# Changing an antibody Fv against a TfoX domain

The target is a TfoX N-terminal domain-containing protein from Planctomycetia. Its site mixes hydrophobic side chains (Met26, Phe27, Trp38, Trp78) with basic ones (Lys24, Arg50, Arg73, Arg76, Lys109).

Target sequence: MAYDELLARRVRPFLAGYPGFSEKRMFGGIAYFLDGNWCIGIFKESMVVRVGLEDYEAALQEPHVTPFGSEGRTMRGWVMVDPLGLEDLPAVRAWVERGAAFVETLPPKE

Starting Fv: VH: QVQLQESGPGLVKPSETLSLTCSISGVSVSSEEWSWIRQSPGKGLEWIGYINYEGSINYNPSLKSRLTISVDTSKNQFSLKITSVTAADTAVYYCASGDVDKDFALDYWGQGTPVTVSS VL: EIVLTQSPATLSVSPGGRASLSCRASQSVEDDLSWYQQKPGQAPRLVIYGASNRATDISPRFSGSRSGTDFNLTISRMQSGDFAVYFCQQAFGGLYTFGQGTKLEIK

This is the structural model for those sequences.
Amino acid sequence: MAYDELLARRVRPFLAGYPGFSEKRMFGGIAYFLDGNWCIGIFKESMVVRVGLEDYEAALQEPHVTPFGSEGRTMRGWVMVDPLGLEDLPAVRAWVERGAAFVETLPPKE
Amino acid sequence: QVQLQESGPGLVKPSETLSLTCSISGVSVSSEEWSWIRQSPGKGLEWIGYINYEGSINYNPSLKSRLTISVDTSKNQFSLKITSVTAADTAVYYCASGDVDKDFALDYWGQGTPVTVSS
Amino acid sequence: EIVLTQSPATLSVSPGGRASLSCRASQSVEDDLSWYQQKPGQAPRLVIYGASNRATDISPRFSGSRSGTDFNLTISRMQSGDFAVYFCQQAFGGLYTFGQGTKLEIK
């Protein structure tokens, strides 16, 4: 299991109050869900954010952001924010809220 | 609720083309990753290929030269064609879906449709 | 190609007992392994995904675990509906392969 537990503890409070919050271990890290839709992931020292297709190109232009992919899959609409983009709580909060804003537009899943 | 149903001929002659369609209800064909899987006594469960929400297709390399997977968004369906079939293609064919929310595990399956390749 | 080897081929367990099924990957697949239950005449049903997460409506009697390339499915307090064939499956790198199955039968 390879994710930064300190980062996870910093991120989780920003999501825990949202409707249908849940968490699961996935891809060797931890994933946070809103009504069954994956919103935020913590993988090693980086944070994965689901921004959606409309915001994807803009999010990729932010500093310290790269495309996210899972073992040979590039997943458009998902970005990885490296540790330098997560140095303070306001930066972490901003990314979490950006992901939550998108995911709240999605229909609930189980 | 999400439901998948396979349809197509149960009998196909050798060297001809096997064609199957998966009809989807309860969710859009454009929102998930859709796979074809087959099951036979000799090979067990074998993944054939998928088409994802972006329209990208990935085929089993051992079958790739004979496969076509396509989507019809107006009918909410996706399809499989296998050309130049032989007896080795005799199997029960399933369509199934998964997405990133469950690590791409296949959480919805059709009931399966048997296909026999025989003269 | 990643090969998944399941053992044993057949496992006999008394009702109320505990079953442990093994799946070994020929190379690392990280946690990208799932387990399916299949009863005669039915499609496979997802039981475990991501090595250890239970699928929707799956009893807590089912648990999955990983140690390196070795994966286990454990079923406690076996009930009549748990006797079936179980398959493991990996999707590492977007190419899916399945194990050959373990038949779990009543002792």

All structures and binding outcomes here are computed, and none has been measured. Each mutant is made from, and compared with, the best design so far, the incumbent. Numbering is sequential along each chain. Binder residues are marked heavy-chain or light-chain; all others are the target's.

## Light-chain D32Y

Light-chain Asp32, in CDR-L1, has no steady target contact. Does D32Y help or hurt?

Prediction: It hurts badly. The mutant has no reliable pose, so contacts cannot explain why.

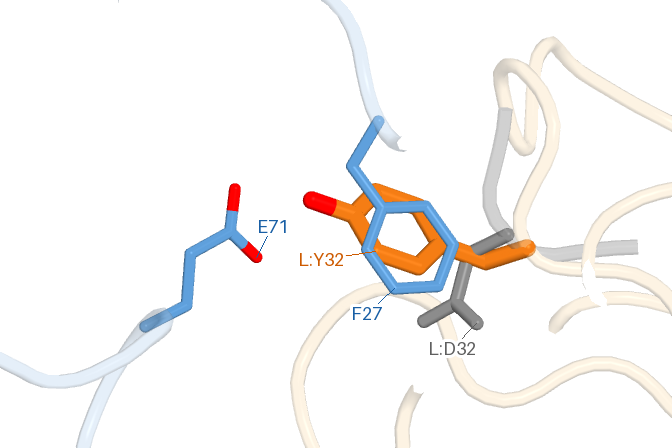
Light-chain D32Y near target Phe27 and Glu71, with the old side chain gray, the new orange and the target blue. Only one of the repeated predictions is pictured each time, with dashes for its possible hydrogen bonds; only those that persist from model to model count as bonds in the text.

## Heavy-chain F104H

Heavy-chain Phe104, in CDR-H3, packs against Arg73 and Met75. Is the F104H mutant a better binder than the incumbent?

Prediction: No, it is poorer. Histidine keeps both contacts, but its smaller, more polar ring probably suits methionine less well.

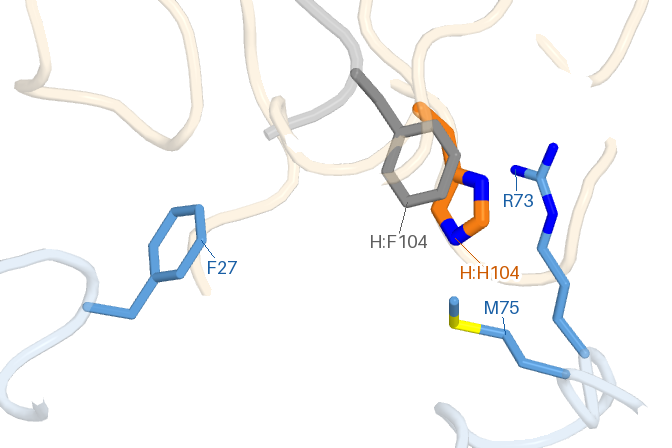
Heavy-chain F104H with target Phe27, Arg73 and Met75.

## Heavy-chain V29I

Heavy-chain Val29, in CDR-H1, makes no lasting target contact. Is binding lost with V29I?

Prediction: Yes, binding declines. No dependable pose emerges, and the cause is unclear.

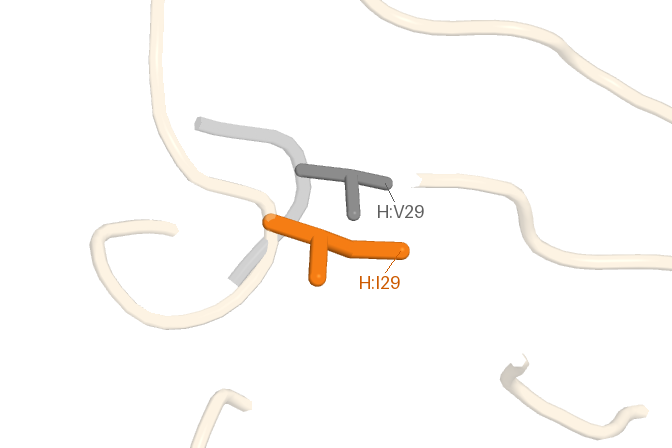
Heavy-chain V29I, with no target residue close enough to draw.

## Heavy-chain Y53D/E54D/D103E

In heavy-chain CDR-H2, Tyr53 hydrogen-bonds to the backbone of target Arg76, and Glu54 salt-bridges its side chain. Heavy-chain Asp103, in CDR-H3, touches Phe27. True or false: this mutant would outperform the incumbent.

Prediction: True, and it becomes the incumbent. Both bonds to Arg76 disappear, though heavy-chain Asp54 still packs there. Heavy-chain Glu103 reaches Met26 as well as Phe27, which may help, but no change is isolated.

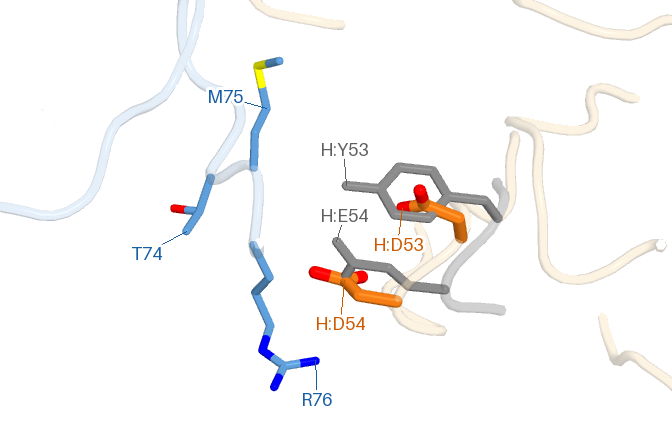
Heavy-chain Y53D/E54D with target Thr74, Met75 and Arg76.

## Heavy-chain D53Y

Heavy-chain Asp53 has no steady partner on the target. Is D53Y an upgrade?

Prediction: Yes, and it is carried forward. Tyrosine regains the Arg76 backbone bond and packs against Leu53 and Arg76, apparently covering surface that aspartate cannot reach.

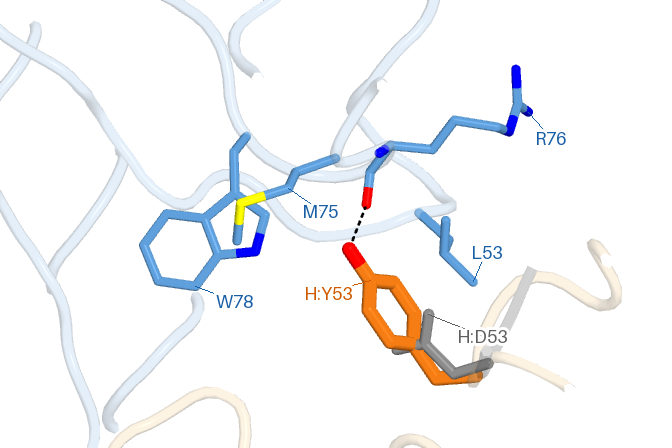
Heavy-chain D53Y with target Leu53, Arg76 and Trp78.

## Heavy-chain E103G

Heavy-chain Glu103 lies against Met26 and Phe27 and hydrogen-bonds to the latter's backbone. Does E103G help or hurt?

Prediction: It helps, and is kept. Glycine only grazes Phe27, but light-chain Asp31 now packs there, and heavy-chain Tyr53 reaches Trp78. Removing a charge from this hydrophobic patch may outweigh the lost contacts.

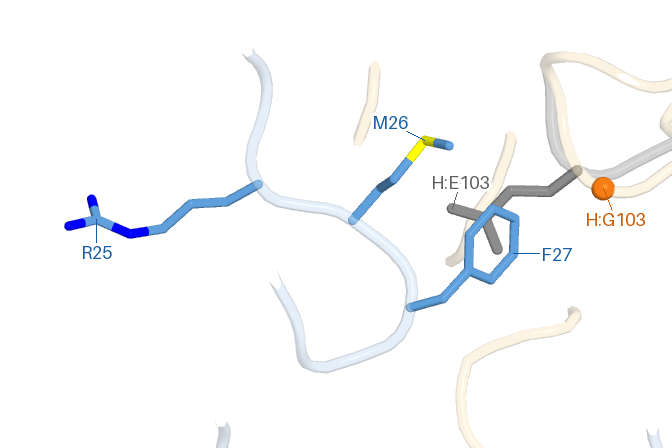
Heavy-chain E103G with target Arg25, Met26 and Phe27.

## Heavy-chain Y53R, light-chain D31S

Heavy-chain Tyr53 contacts Leu53, Arg76 and Trp78. Light-chain Asp31, in CDR-L1, touches Phe27 and bonds to the Gly28 backbone. Does this mutant bind better than the incumbent?

Prediction: No, much worse. The serine loses contact, and the arginine sits near Arg50 and Lys109, where like charges probably repel. Either change could be responsible.

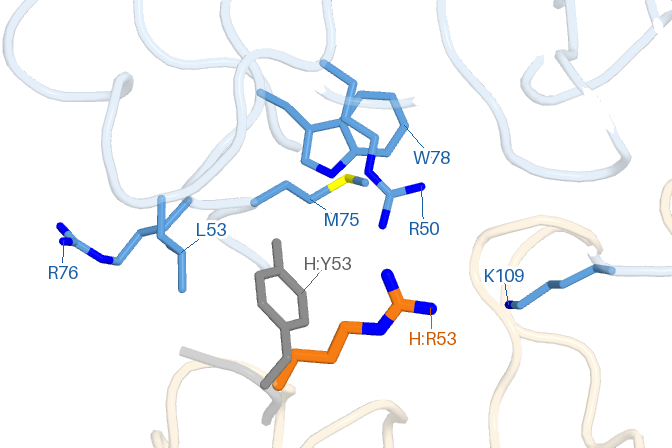
Heavy-chain Y53R with target Arg50, Trp78 and Lys109.

## Heavy-chain D101W, light-chain N53V/G94W

Heavy-chain Asp101, in CDR-H3, salt-bridges Arg50 and Lys109 and bonds to the Trp38 backbone. Light-chain Asn53 (CDR-L2) brushes Lys24, Arg25 and Met26, and light-chain Gly94 (CDR-L3) brushes Arg73. Is binding lost with these changes?

Prediction: Yes, it falls sharply, with no reliable pose. Swapping a well-paired charge for a bulky ring is a plausible cause, though the other changes may contribute.

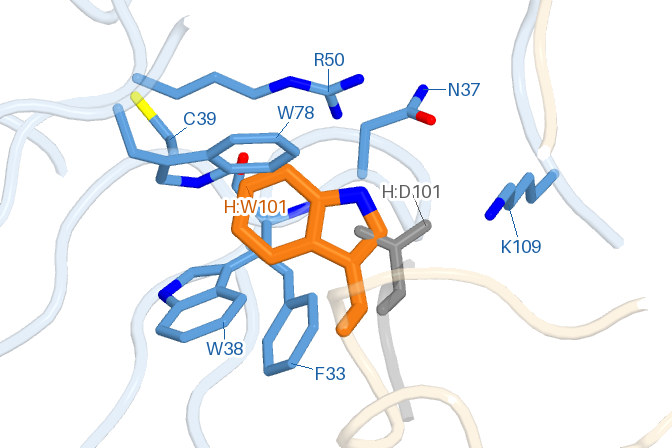
Heavy-chain D101W, laid onto the earlier pose, with target Trp38, Arg50 and Lys109.

## Heavy-chain Y50T

Heavy-chain Tyr50, in CDR-H2, rests against Arg73. True or false: Y50T would outperform the incumbent.

Prediction: False, it would fall far short. Threonine makes no steady contact, and heavy-chain Tyr53 loses its Arg76 backbone bond. The ring probably supports arginine's flat, charged end and steadies neighboring contacts.

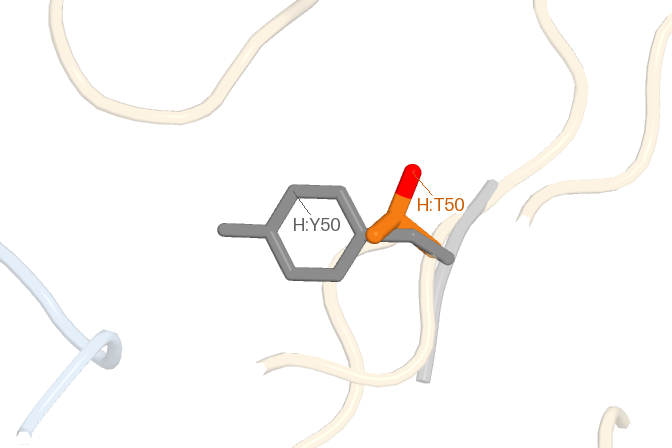
Heavy-chain Y50T, with the old binder laid onto the new pose and no target residue close enough to draw.

## Light-chain Y49H

Light-chain Tyr49, a framework residue, hydrogen-bonds to Lys24. Is Y49H an upgrade?

Prediction: No, it is a large downgrade. Histidine scarcely meets Lys24, probably being too short, and heavy-chain Tyr53 loses contact with Trp78.

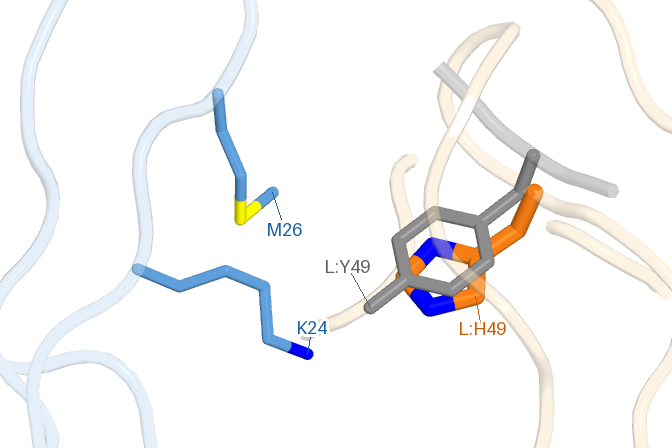
Light-chain Y49H with target Lys24 and Met26.

## Heavy-chain D99Y

Heavy-chain Asp99, in CDR-H3, forms a salt bridge with Lys109. Does D99Y help or hurt?

Prediction: It hurts. Tyrosine packs against Lys109 but cannot pair with its charge, and heavy-chain Asp101 loses its bridge to Arg50. This basic patch seems to prefer acids.

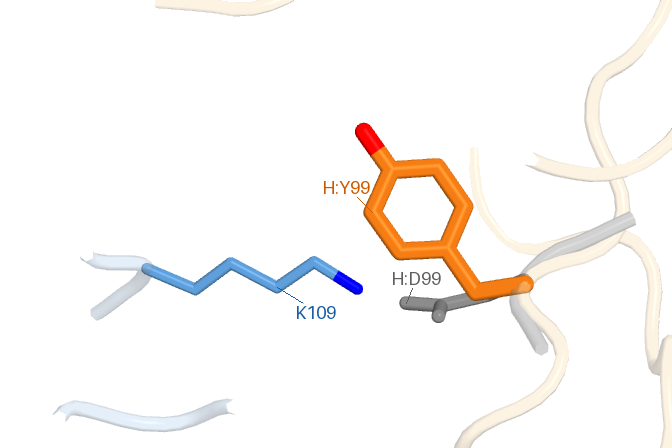
Heavy-chain D99Y with target Lys109.

## Heavy-chain N52E/Y53E, light-chain F92T

In heavy-chain CDR-H2, Asn52 grazes Arg73, while Tyr53 contacts target Leu53, Arg76 and Trp78. Light-chain Phe92, in CDR-L3, packs against Ser70 and Glu71. Is this mutant the better binder?

Prediction: No, it is far poorer. The pose changes, and the new side chains make almost no contact. Losing both aromatic rings may unseat the Fv, though the changes cannot be separated.

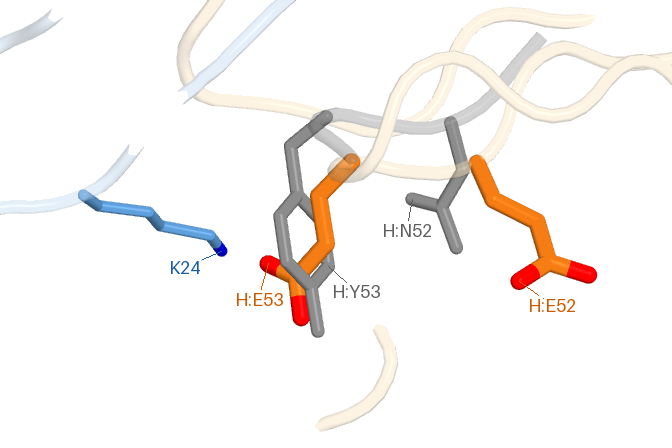
Heavy-chain N52E/Y53E with target Lys24, the old binder laid onto the new pose.

## Heavy-chain E33G, light-chain F92M/Y96T

Heavy-chain Glu33 (CDR-H1) salt-bridges Arg73, and light-chain Tyr96 (CDR-L3) hydrogen-bonds to it. Light-chain Phe92 lies against Ser70 and Glu71. Is binding lost here?

Prediction: Yes, it declines steeply. All these interactions vanish, leaving the threonine just brushing Arg73. Stripping that arginine of two polar partners probably matters, but no change is tested alone.

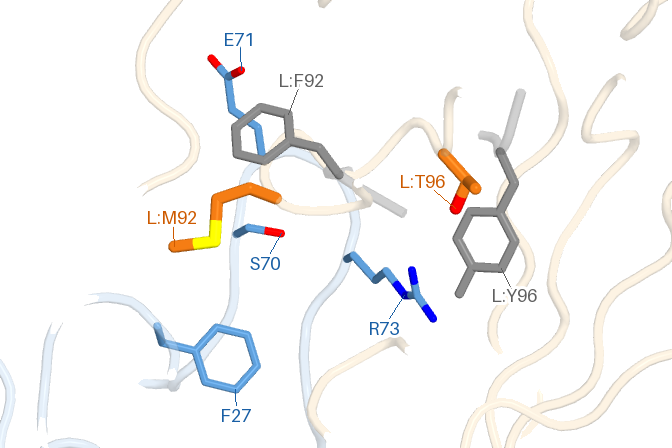
Light-chain F92M/Y96T with target Ser70, Glu71 and Arg73.

## Heavy-chain G103L, light-chain D32Y

Heavy-chain Gly103 hardly reaches Phe27, while light-chain Asp32 now packs against it. True or false: this mutant would outperform the incumbent.

Prediction: True, and both changes are kept. Leucine packs against Met26, Phe27 and Trp38, and tyrosine against Phe27 and Ser70, plausibly burying the hydrophobic patch together. D32Y alone fared badly in the starting design, so it may depend on its surroundings, or leucine may offset its cost.

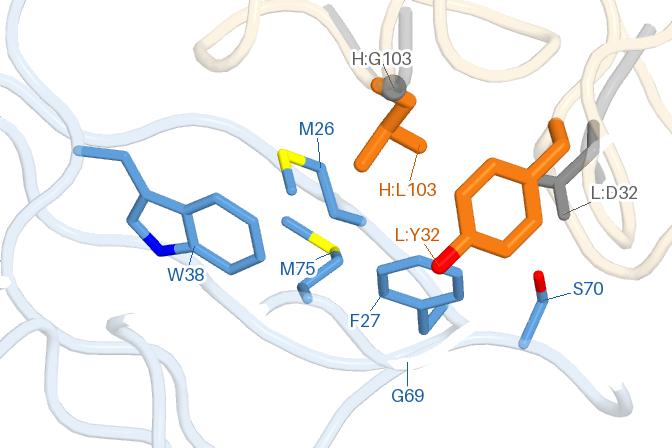
Heavy-chain G103L and light-chain D32Y with target Met26, Phe27, Trp38 and Ser70.

## Heavy-chain N52D, light-chain A91S

Heavy-chain Asn52 and light-chain Ala91 (CDR-L3) each graze Arg73. Is this pair of changes an upgrade?

Prediction: No, it is a downgrade. Aspartate gains a salt bridge to Arg73, and serine still only grazes it. The contacts do not explain the decline.

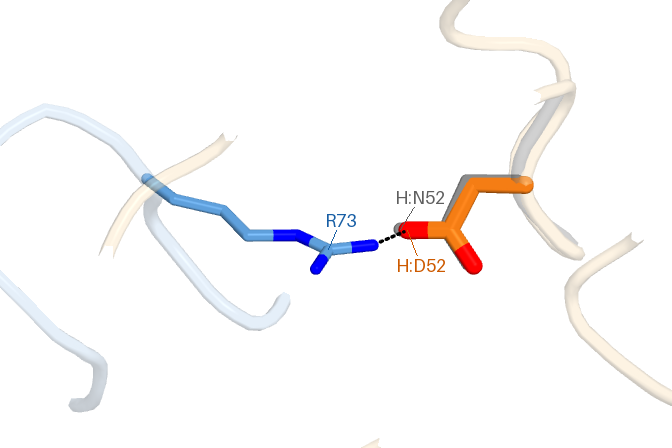
Heavy-chain N52D with target Arg73.

## Heavy-chain Y53G

Heavy-chain Tyr53 packs against Leu53, Arg76 and Trp78 and bonds to the Arg76 backbone. Does Y53G help or hurt?

Prediction: It hurts greatly. Glycine keeps none of these contacts, which suggests that the tyrosine side chain is an anchor.

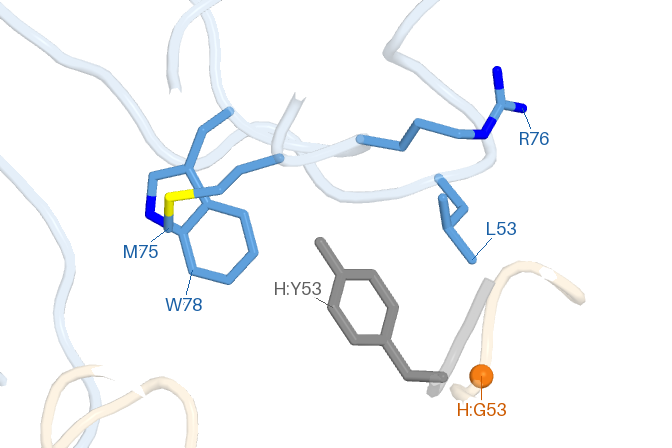
Heavy-chain Y53G with target Leu53, Arg76 and Trp78.

## Light-chain N53S

Light-chain Asn53 hydrogen-bonds to the Arg25 backbone. Does the N53S mutant bind better than the incumbent?

Prediction: No, it binds less well. Serine, probably too short, loses the bond, and heavy-chain Leu103 loses contact with Trp38.

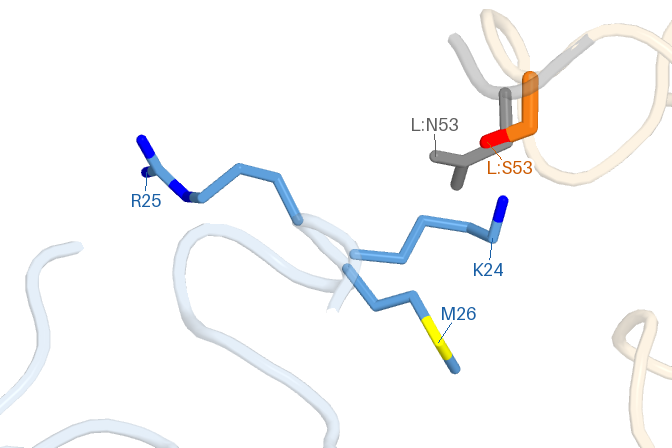
Light-chain N53S with target Lys24, Arg25 and Met26.

## The best design

The best design carries heavy-chain E54D/D103L and light-chain D32Y. It has a confidently modelled interface and is predicted to bind far better than the starting Fv.

Final Fv: VH: QVQLQESGPGLVKPSETLSLTCSISGVSVSSEEWSWIRQSPGKGLEWIGYINYDGSINYNPSLKSRLTISVDTSKNQFSLKITSVTAADTAVYYCASGDVDKLFALDYWGQGTPVTVSS VL: EIVLTQSPATLSVSPGGRASLSCRASQSVEDYLSWYQQKPGQAPRLVIYGASNRATDISPRFSGSRSGTDFNLTISRMQSGDFAVYFCQQAFGGLYTFGQGTKLEIK

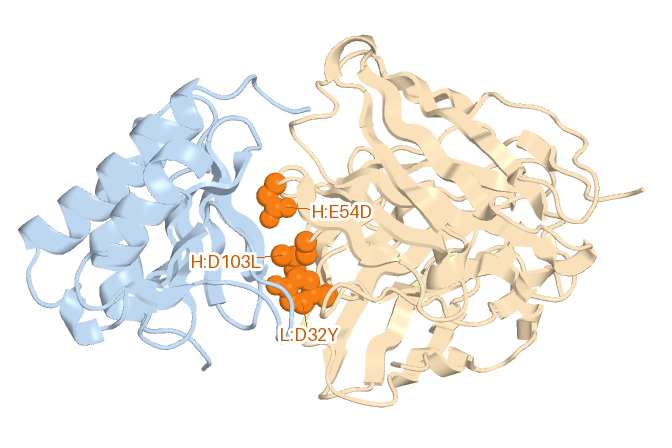
The final complex, with the target pale blue, the binder pale orange and side chains that differ from the start as orange spheres.

## What this target wants

The predictions favor acids at heavy-chain 99 and 101, facing Lys109 and Arg50, and tyrosine at heavy-chain 53, against Leu53, Arg76 and Trp78. Around Arg73, they favor aromatic rings at heavy-chain 50 and 104 and, less certainly, heavy-chain Glu33 and light-chain Tyr96, with light-chain Phe92 on the same loop.

At Met26, Phe27 and Trp38, they favor an uncharged residue at heavy-chain 103, best of all leucine together with light-chain Tyr32. Light-chain Tyr49 and Asn53 appear worth keeping for their reach toward Lys24 and Arg25.

The predictions argue against shrinking the aromatic anchors, removing paired acids or placing positive charge near Arg50 and Lys109. An extra salt bridge to Arg73 does not guarantee a predicted gain.